# Designing a minibinder for holo-[acyl-carrier-protein] synthase

How does a small helical protein grip a surface that is both oily and charged? This site on holo-[acyl-carrier-protein] synthase mixes phenylalanines with arginines, spread over helices and a glycine-rich loop. Aromatic rings favor being covered, while charged groups give up their water reluctantly, and a binder has to accommodate both.

Target sequence: MIVGIGVDLCDARRIESSMERFTARFLDRIYTPGEQSHAQAAARPALSFAKRFAAKEAVAKAMGTGVRGFFFTDIEVVSGHLGKPHVILHGGAAELLRGLLPEGKTAHIHLSLSDEDPYATAYAVIEAI

Starting minibinder, 63 residues: LSPEQIELVKQLASVLGVSLRQLMADDEDEVIRERNRFYRKIIAEIMGVPLEAIEALREIVFQ

Modelled complex:
Amino acid sequence: MIVGIGVDLCDARRIESSMERFTARFLDRIYTPGEQSHAQAAARPALSFAKRFAAKEAVAKAMGTGVRGFFFTDIEVVSGHLGKPHVILHGGAAELLRGLLPEGKTAHIHLSLSDEDPYATAYAVIEAI
Amino acid sequence: LSPEQIELVKQLASVLGVSLRQLMADDEDEVIRERNRFYRKIIAEIMGVPLEAIEALREIVFQ
Repeated sequence: MIVGIGVDLCDARRIESSMERFTARFLDRIYTPGEQSHAQAAARPALSFAKRFAAKEAVAKAMGTGVRGFFFTDIEVVSGHLGKPHVILHGGAAELLRGLLPEGKTAHIHLSLSDEDPYATAYAVIEAI
Repeated sequence: LSPEQIELVKQLASVLGVSLRQLMADDEDEVIRERNRFYRKIIAEIMGVPLEAIEALREIVFQ
């Protein structure tokens, strides 16, 4: 059963401007340490950060709530096998999603990322199984 | 907030995908209203200003 879908488009220039202006204050509020390490190691860090921002927004939209009652860091984007992106929900985001599921169901979050500099996009599908 | 600080609020709101007007709106939809309240808190924390300074922008936006 499809719980929801979400899409987001992020302009990496906005991310870059905020990183330059606010430095750690910006990054720490939006991204986990693991996400920061991964993005800062990328060839184009601002674009890598933008992809992860778009992913967080897409997942939040797929939950039908937007970013509410939890932090951006509660939606963590990680690289899996062959670099395939995955989402790990923590804290309030995980609790909120559990409340959206039918009893006895679990959620699978499907994520796809793409970019065309300076734009990053993410598509998320939440499935109850 | 100074005019320069207001421009920084607009910049951060743009990153979060909302205009300054949307950020400050008391939207009828509870989900959107709580989201915007959360965004204002994040912006205040990033800028290092009191939340009340961000909330006071409503007087400027909707006069």

Every structure and every effect on binding here is a computer model's judgment of the interface, not a measurement.

## Mutant 1

Q: The starting design has no reliable modelled position on the target. What does Leu16 to Phe, in its first helix, do?

A: The modelled interaction gets much stronger, making this the best design so far. Phe16 settles against the target's Ile30, Phe53 and Phe72. Its broad ring probably fills this hydrophobic patch more fully than leucine can.

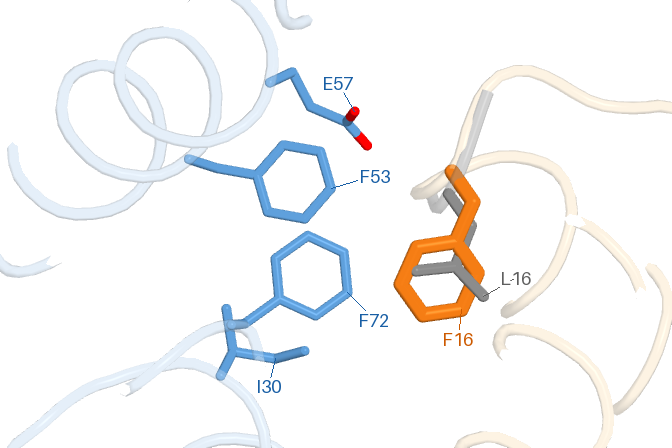
Leu16 to Phe, with the old side chain in gray, the new one in orange, and target residues Ile30, Phe53, Glu57 and Phe72 in blue. In every panel, a dashed line is a polar contact in that particular model; the description keeps to bonds found in a majority of the models.

## Mutant 2

Q: What about Leu12 to Arg, Val15 to Ala and Ile42 to Ser together? On the target, Leu12 touches Phe22 and Phe26, Val15 meets Arg14, Phe26 and Phe53, and Ile42 leans on Arg29.

A: This mutant falls far behind in the prediction and cannot be placed reliably. A charge among aromatic rings and the loss of nonpolar bulk are plausible causes, though their effects cannot be separated.

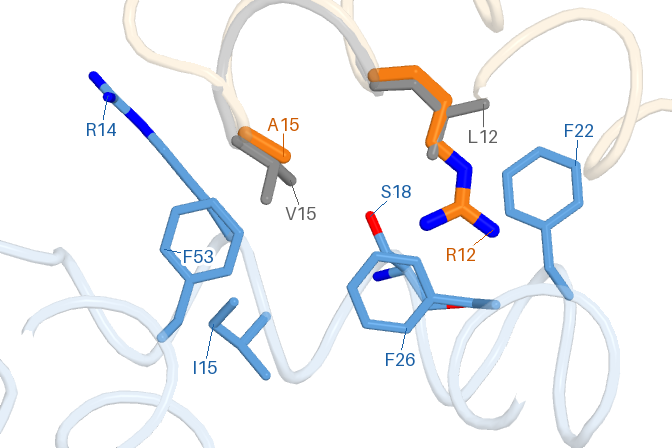
Val15 to Ala and Leu12 to Arg, overlaid on the earlier design's pose near target residues Arg14, Phe22, Phe26 and Phe53.

## Mutant 3

Q: The binder's Phe16 sits against target residues Ile30, Phe53 and Phe72. How does Phe16 to Tyr fare?

A: It is predicted to be strongly deleterious, and no dependable binding arrangement remains. Tyrosine adds only a hydroxyl, which presumably lacks room or a hydrogen-bond partner in this patch. Phe16 stays.

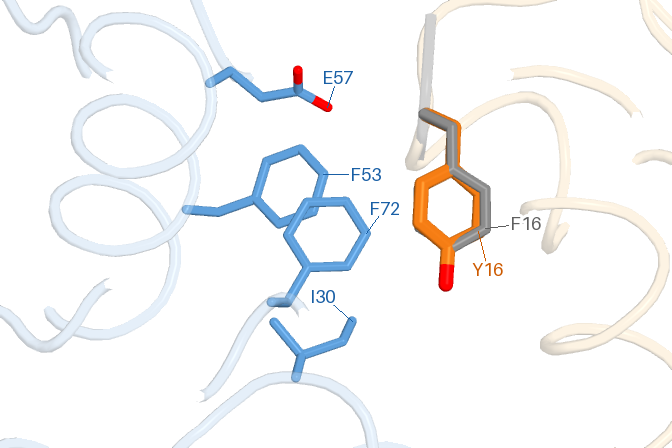
Phe16 to Tyr beside target residues Ile30, Phe53, Glu57 and Phe72.

## Mutant 4

Q: What follows from Leu12 to Val, Ile46 to Val and Gly48 to Tyr? Leu12 and Ile46 both contact the target's Phe22 and Phe26. Ile46 also meets target Arg29 and Arg25, forming a backbone hydrogen bond with the latter, while Gly48 only grazes Arg25.

A: The combination underperforms in silico, and its placement becomes uncertain. The shorter valines may not reach the aromatic surface, although replacing a flexible loop glycine could also matter.

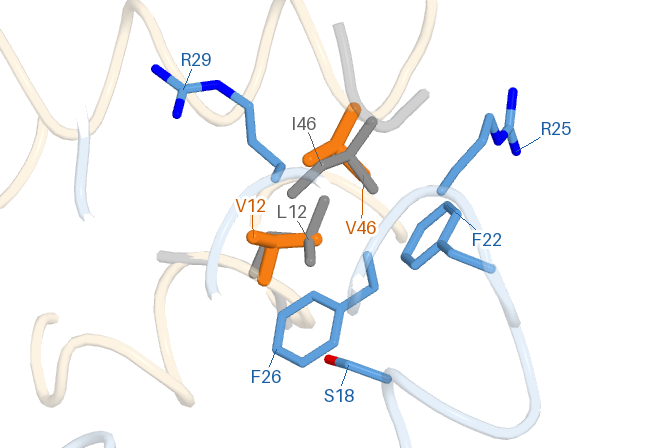
Ile46 to Val and Leu12 to Val near target residues Phe22, Arg25, Phe26 and Arg29.

## Mutant 5

Q: Ile42, in the binder's third helix, rests against target Arg29. What happens with Ile42 to Asn?

A: It comes out far ahead in the prediction and becomes the best design so far. Asn42 stays against Arg29, hydrogen-bonds to it and also touches target Phe72. The amide likely suits this border between charged and aromatic surface. Salt bridges shift as well: binder Glu34 replaces Glu30 as the partner of target Arg68, and binder Glu45 loses its bridge to Arg29.

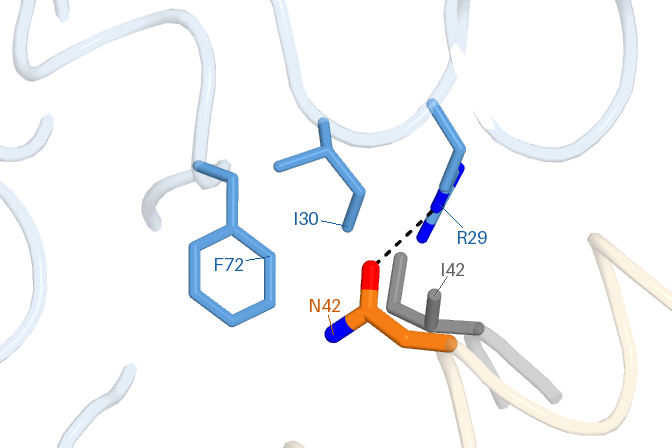
Ile42 to Asn with target residues Arg29, Ile30 and Phe72.

## Mutant 6

Q: How do Leu8 to Ser, Glu34 to Arg and Ala56 to Asp combine? Leu8 touches target Arg21 and Phe22, Glu34 meets target Gly66 and pairs with Arg68, and Ala56 makes no lasting contact.

A: The set is predicted to be neutral and is not kept. Ser8 hydrogen-bonds to Arg21 and still touches Phe22. Arg34 bonds to the backbone of target Thr65 but sits near Arg68's positive charge, while Asp56 stays off the interface. Gains and losses may cancel.

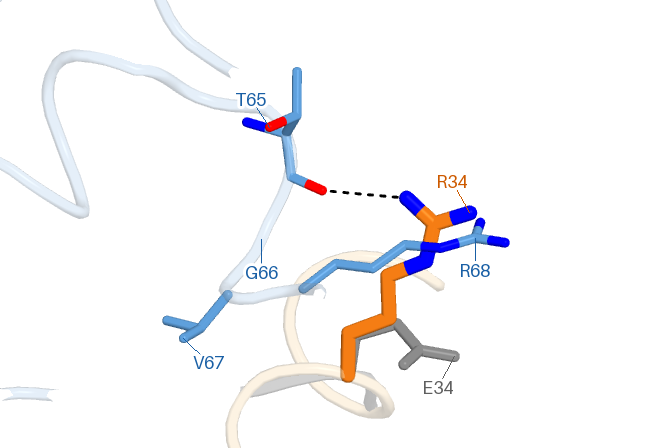
Glu34 to Arg beside target residues Thr65, Gly66, Val67 and Arg68.

## Mutant 7

Q: The binder's Glu4 forms a salt bridge with target Arg21. What is the effect of Glu4 to Asn?

A: The modelled interaction hardly changes, so Glu4 remains. Asn4 has no consistent contact with the target, suggesting that this bridge contributes little, as is common for ion pairs exposed to water.

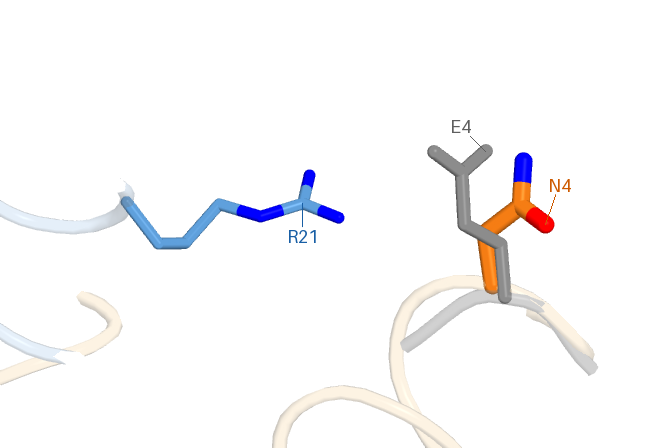
Glu4 to Asn with target residue Arg21.

## Mutant 8

Q: Val15, in the binder's first helix, lies against target Arg14, Phe26 and Phe53. What does Val15 to Tyr do?

A: The modelled interaction gets much weaker, and the binder has no trustworthy orientation. A large ring with a polar tip probably does not fit the space that valine occupies.

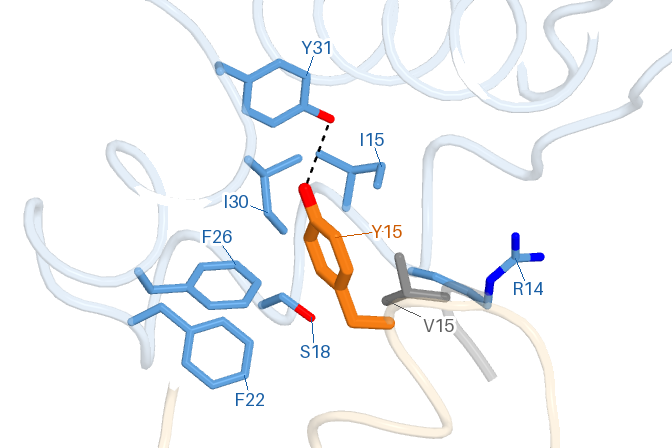
Val15 to Tyr among target residues including Arg14, Ile15, Phe26 and Ile30.

## Mutant 9

Q: Binder Glu34 touches Gly66 and pairs with Arg68 in the target's loop. What about Glu34 to Asp?

A: The prediction is a tie, and the best design so far is unchanged. Asp34 preserves both interactions, so the shorter acid apparently does the same job.

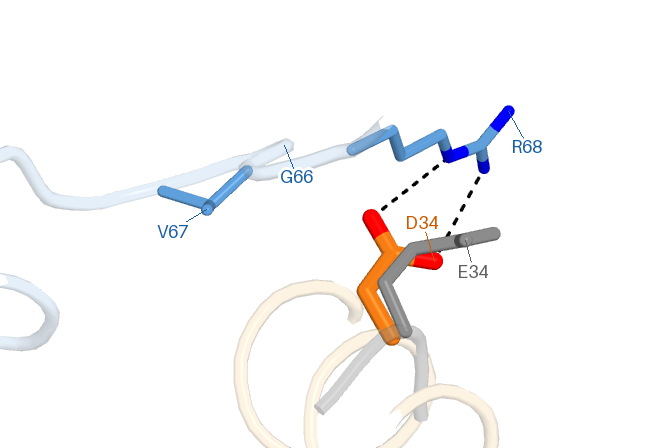
Glu34 to Asp near target residues Gly66, Val67 and Arg68.

## Mutant 10

Q: How does Val15 to Met fare, given valine's contacts with target Arg14, Phe26 and Phe53?

A: Methionine underperforms in silico. It keeps those neighbors and adds target Ile15, but the binder's Gln11 loses its hydrogen bond to target Ser17, Leu12 leaves target Phe26, and Ile46 no longer nestles against target Arg25. The longer side chain may nudge the surrounding interface apart.

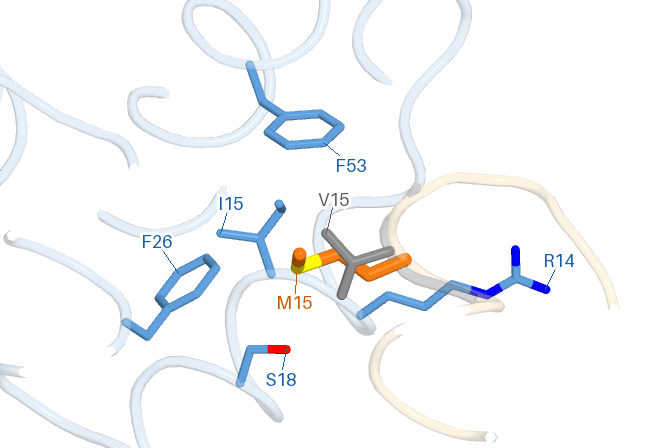
Val15 to Met with target residues Arg14, Ile15, Ser18, Phe26 and Phe53.

## Mutant 11

Q: What comes of Leu8 to Asp, Gln11 to Leu and Glu34 to Asp? Leu8 contacts target Arg21 and Phe22, Gln11 hydrogen-bonds to the backbone of target Ser17, and Glu34 engages target Gly66 and Arg68.

A: This mutant outperforms in silico, and all three substitutions enter the best design so far. Asp8 forms a salt bridge with Arg21 while still touching Phe22, Leu11 lies against Ser17, and Asp34 retains Gly66 without the Arg68 bridge. Binder Arg37 also no longer sits near the like-charged Arg68. Since Glu34 to Asp is neutral alone, the gain probably involves position 8, position 11 or both.

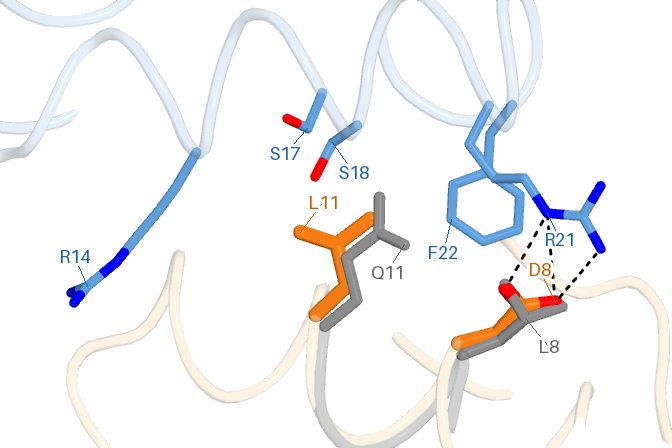
Gln11 to Leu and Leu8 to Asp near target residues Ser17, Ser18, Arg21 and Phe22.

## Mutant 12

Q: The binder's Asp34 now touches only target Gly66. What does the reversal, Asp34 to Glu, bring?

A: It is predicted to be neutral, so Asp34 stays. The salt bridge to target Arg68 returns, but binder Phe38 and Asn42 lose close packing with target Val67 and Arg29, respectively. This looks like an even trade.

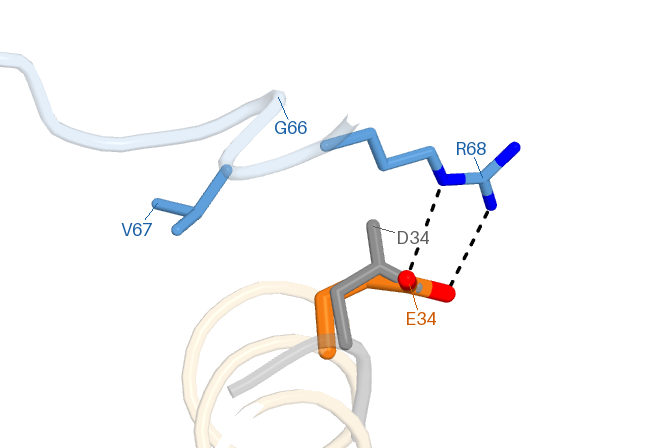
Asp34 to Glu beside target residues Gly66, Val67 and Arg68.

## Mutant 13

Q: Binder Glu45 rests on target Arg29 and makes a backbone hydrogen bond with Arg25. How does Glu45 to Asn compare?

A: The two perform alike in silico, and Glu45 is retained. Asn45 makes the same contacts, which apparently do not require a negative charge.

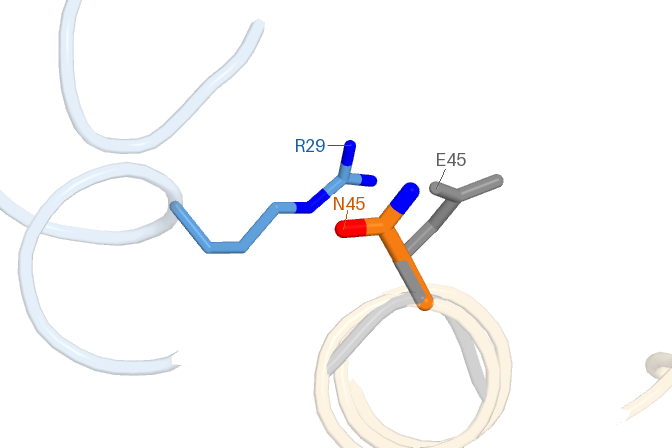
Glu45 to Asn with target residue Arg29.

## Mutant 14

Q: The binder's Leu11 lies against target Ser17. What happens with Leu11 to His?

A: The modelled interaction gets weaker. His11 touches target Arg14 and Arg21 and hydrogen-bonds to Ser18 and the Arg14 backbone. Meanwhile, binder Glu4 loses its bridge to Arg21, and Ile46 its backbone bond with target Arg25. The new bonds may not repay these losses and the cost of stripping water from histidine.

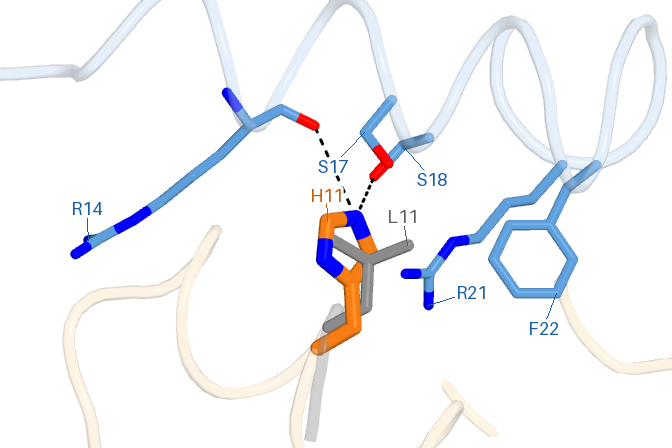
Leu11 to His among target residues Arg14, Ser17, Ser18 and Arg21.

## Mutant 15

Q: What about Leu12 to Ile, Ile46 to Glu and Gly48 to Gln? Leu12 and Ile46 cover target Phe22 and Phe26, Ile46 also engages target Arg25 and Arg29, and Gly48 brushes Arg25.

A: Together they are predicted to be highly deleterious, leaving no well-defined complex. Burying glutamate against aromatic rings is a likely cause, even with arginines nearby, but the other substitutions may contribute.

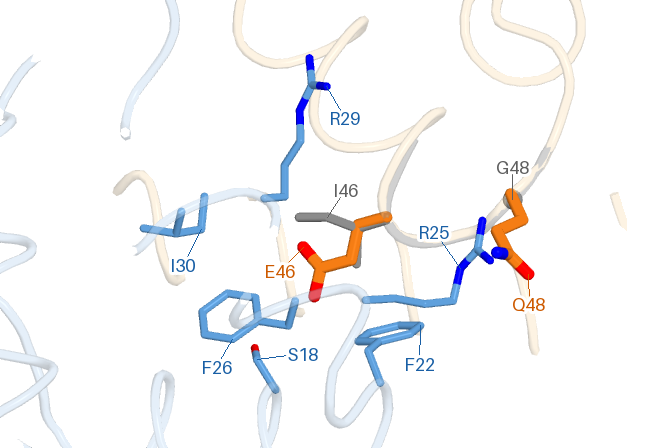
Ile46 to Glu and Gly48 to Gln, overlaid on the earlier design's pose near target residues Phe22, Arg25, Phe26 and Arg29.

## Mutant 16

Q: Binder Val15 contacts target Arg14, Phe26 and Phe53. What does Val15 to Phe do?

A: It comes out behind in the prediction. Phe15 keeps Phe26 and Phe53 and trades Arg14 for target Ile15 and Ile30. Some contacts appear elsewhere, but binder Leu12, Ser14 and Ile46 lose packing against target Phe26, Arg14 and Arg25, respectively. As with methionine, extra bulk seems to unseat the neighbors.

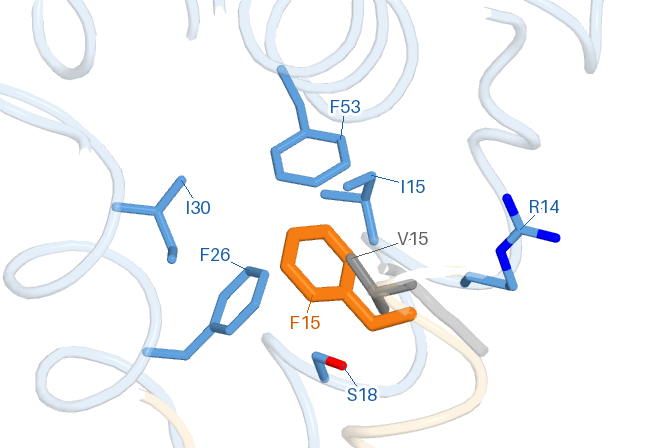
Val15 to Phe with target residues Arg14, Ile15, Phe26, Ile30 and Phe53.

## Mutant 17

Q: How do Leu20 to Pro, Asn42 to Gln and Glu45 to Asn fare? Leu20, in the binder's second helix, has no persistent target contact. Asn42 hydrogen-bonds to target Arg29 and touches Phe72, while Glu45 meets target Arg25 and Arg29.

A: The mutant underperforms by a wide margin in silico. Gln42 keeps the hydrogen bond and Phe72 but loses packing against Arg29, and Asn45 loses the backbone bond with Arg25. Binder Phe38 and Tyr39 also part from target Phe71 and Phe72, respectively. Because Glu45 to Asn is neutral alone, suspicion falls on the longer Gln42 or on Pro20, which stays off the interface but could distort its helix.

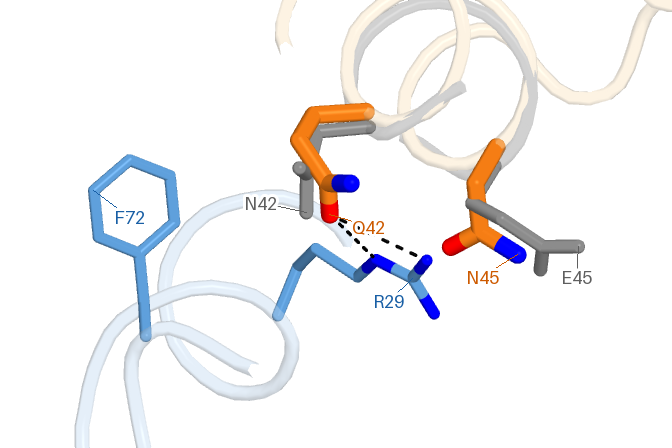
Asn42 to Gln and Glu45 to Asn beside target residues Arg29 and Phe72.

## Mutant 18

Q: The binder's Val31 touches Thr65 in the target's loop. What is the effect of Val31 to Ser?

A: The modelled interaction holds steady, and Val31 is kept. Ser31 touches Thr65 too, suggesting that this contact does not depend on a hydrophobic side chain.

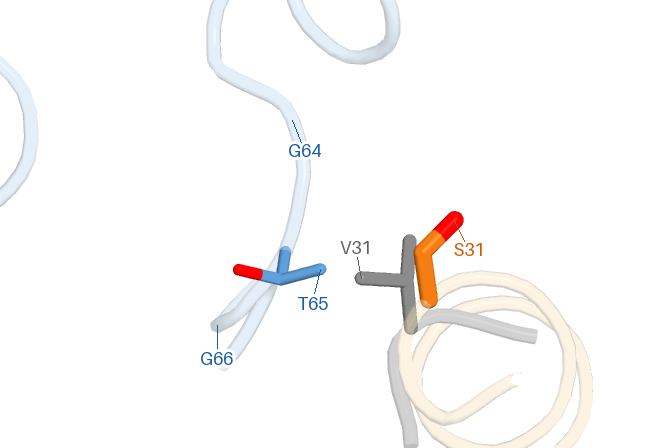
Val31 to Ser near target residues Gly64, Thr65 and Gly66.

## What this target wants from a binder

The best design overall is mutant 11, far ahead of the start in the prediction and with a confidently modelled interface. It carries Leu8 to Asp, Gln11 to Leu, Leu16 to Phe, Glu34 to Asp and Ile42 to Asn.

Final sequence: LSPEQIEDVKLLASVFGVSLRQLMADDEDEVIRDRNRFYRKNIAEIMGVPLEAIEALREIVFQ

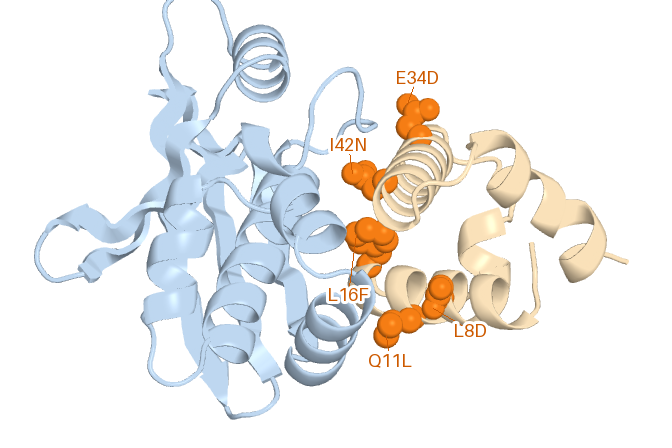
The final complex, with the target in pale blue, the binder in pale orange and side chains that differ from the start as orange spheres.

The predictions favor a closely fitted nonpolar center built from the binder's first and third helices. Phe16 meets target Phe53 and Phe72, compact Val15 meets target Phe26 and Phe53, and Leu12 and Ile46 cover target Phe22 and Phe26, although those last two binder positions are varied only in combinations. Binder Phe38 and Tyr39 add aromatic contacts around target Phe72, but their importance is untested.

Around that center, the predictions favor Asn42 as a hydrogen-bond partner for target Arg29 and, as a pair, Asp8 and Leu11 facing target Arg21 and Ser17. Binder positions 4, 31, 34 and 45 tolerate the alternatives tried. The models disfavor a hydroxyl on the ring at 16, larger side chains at 15 and histidine at 11. With less certainty, they also argue against charges at 12 or 46 and proline within the second helix.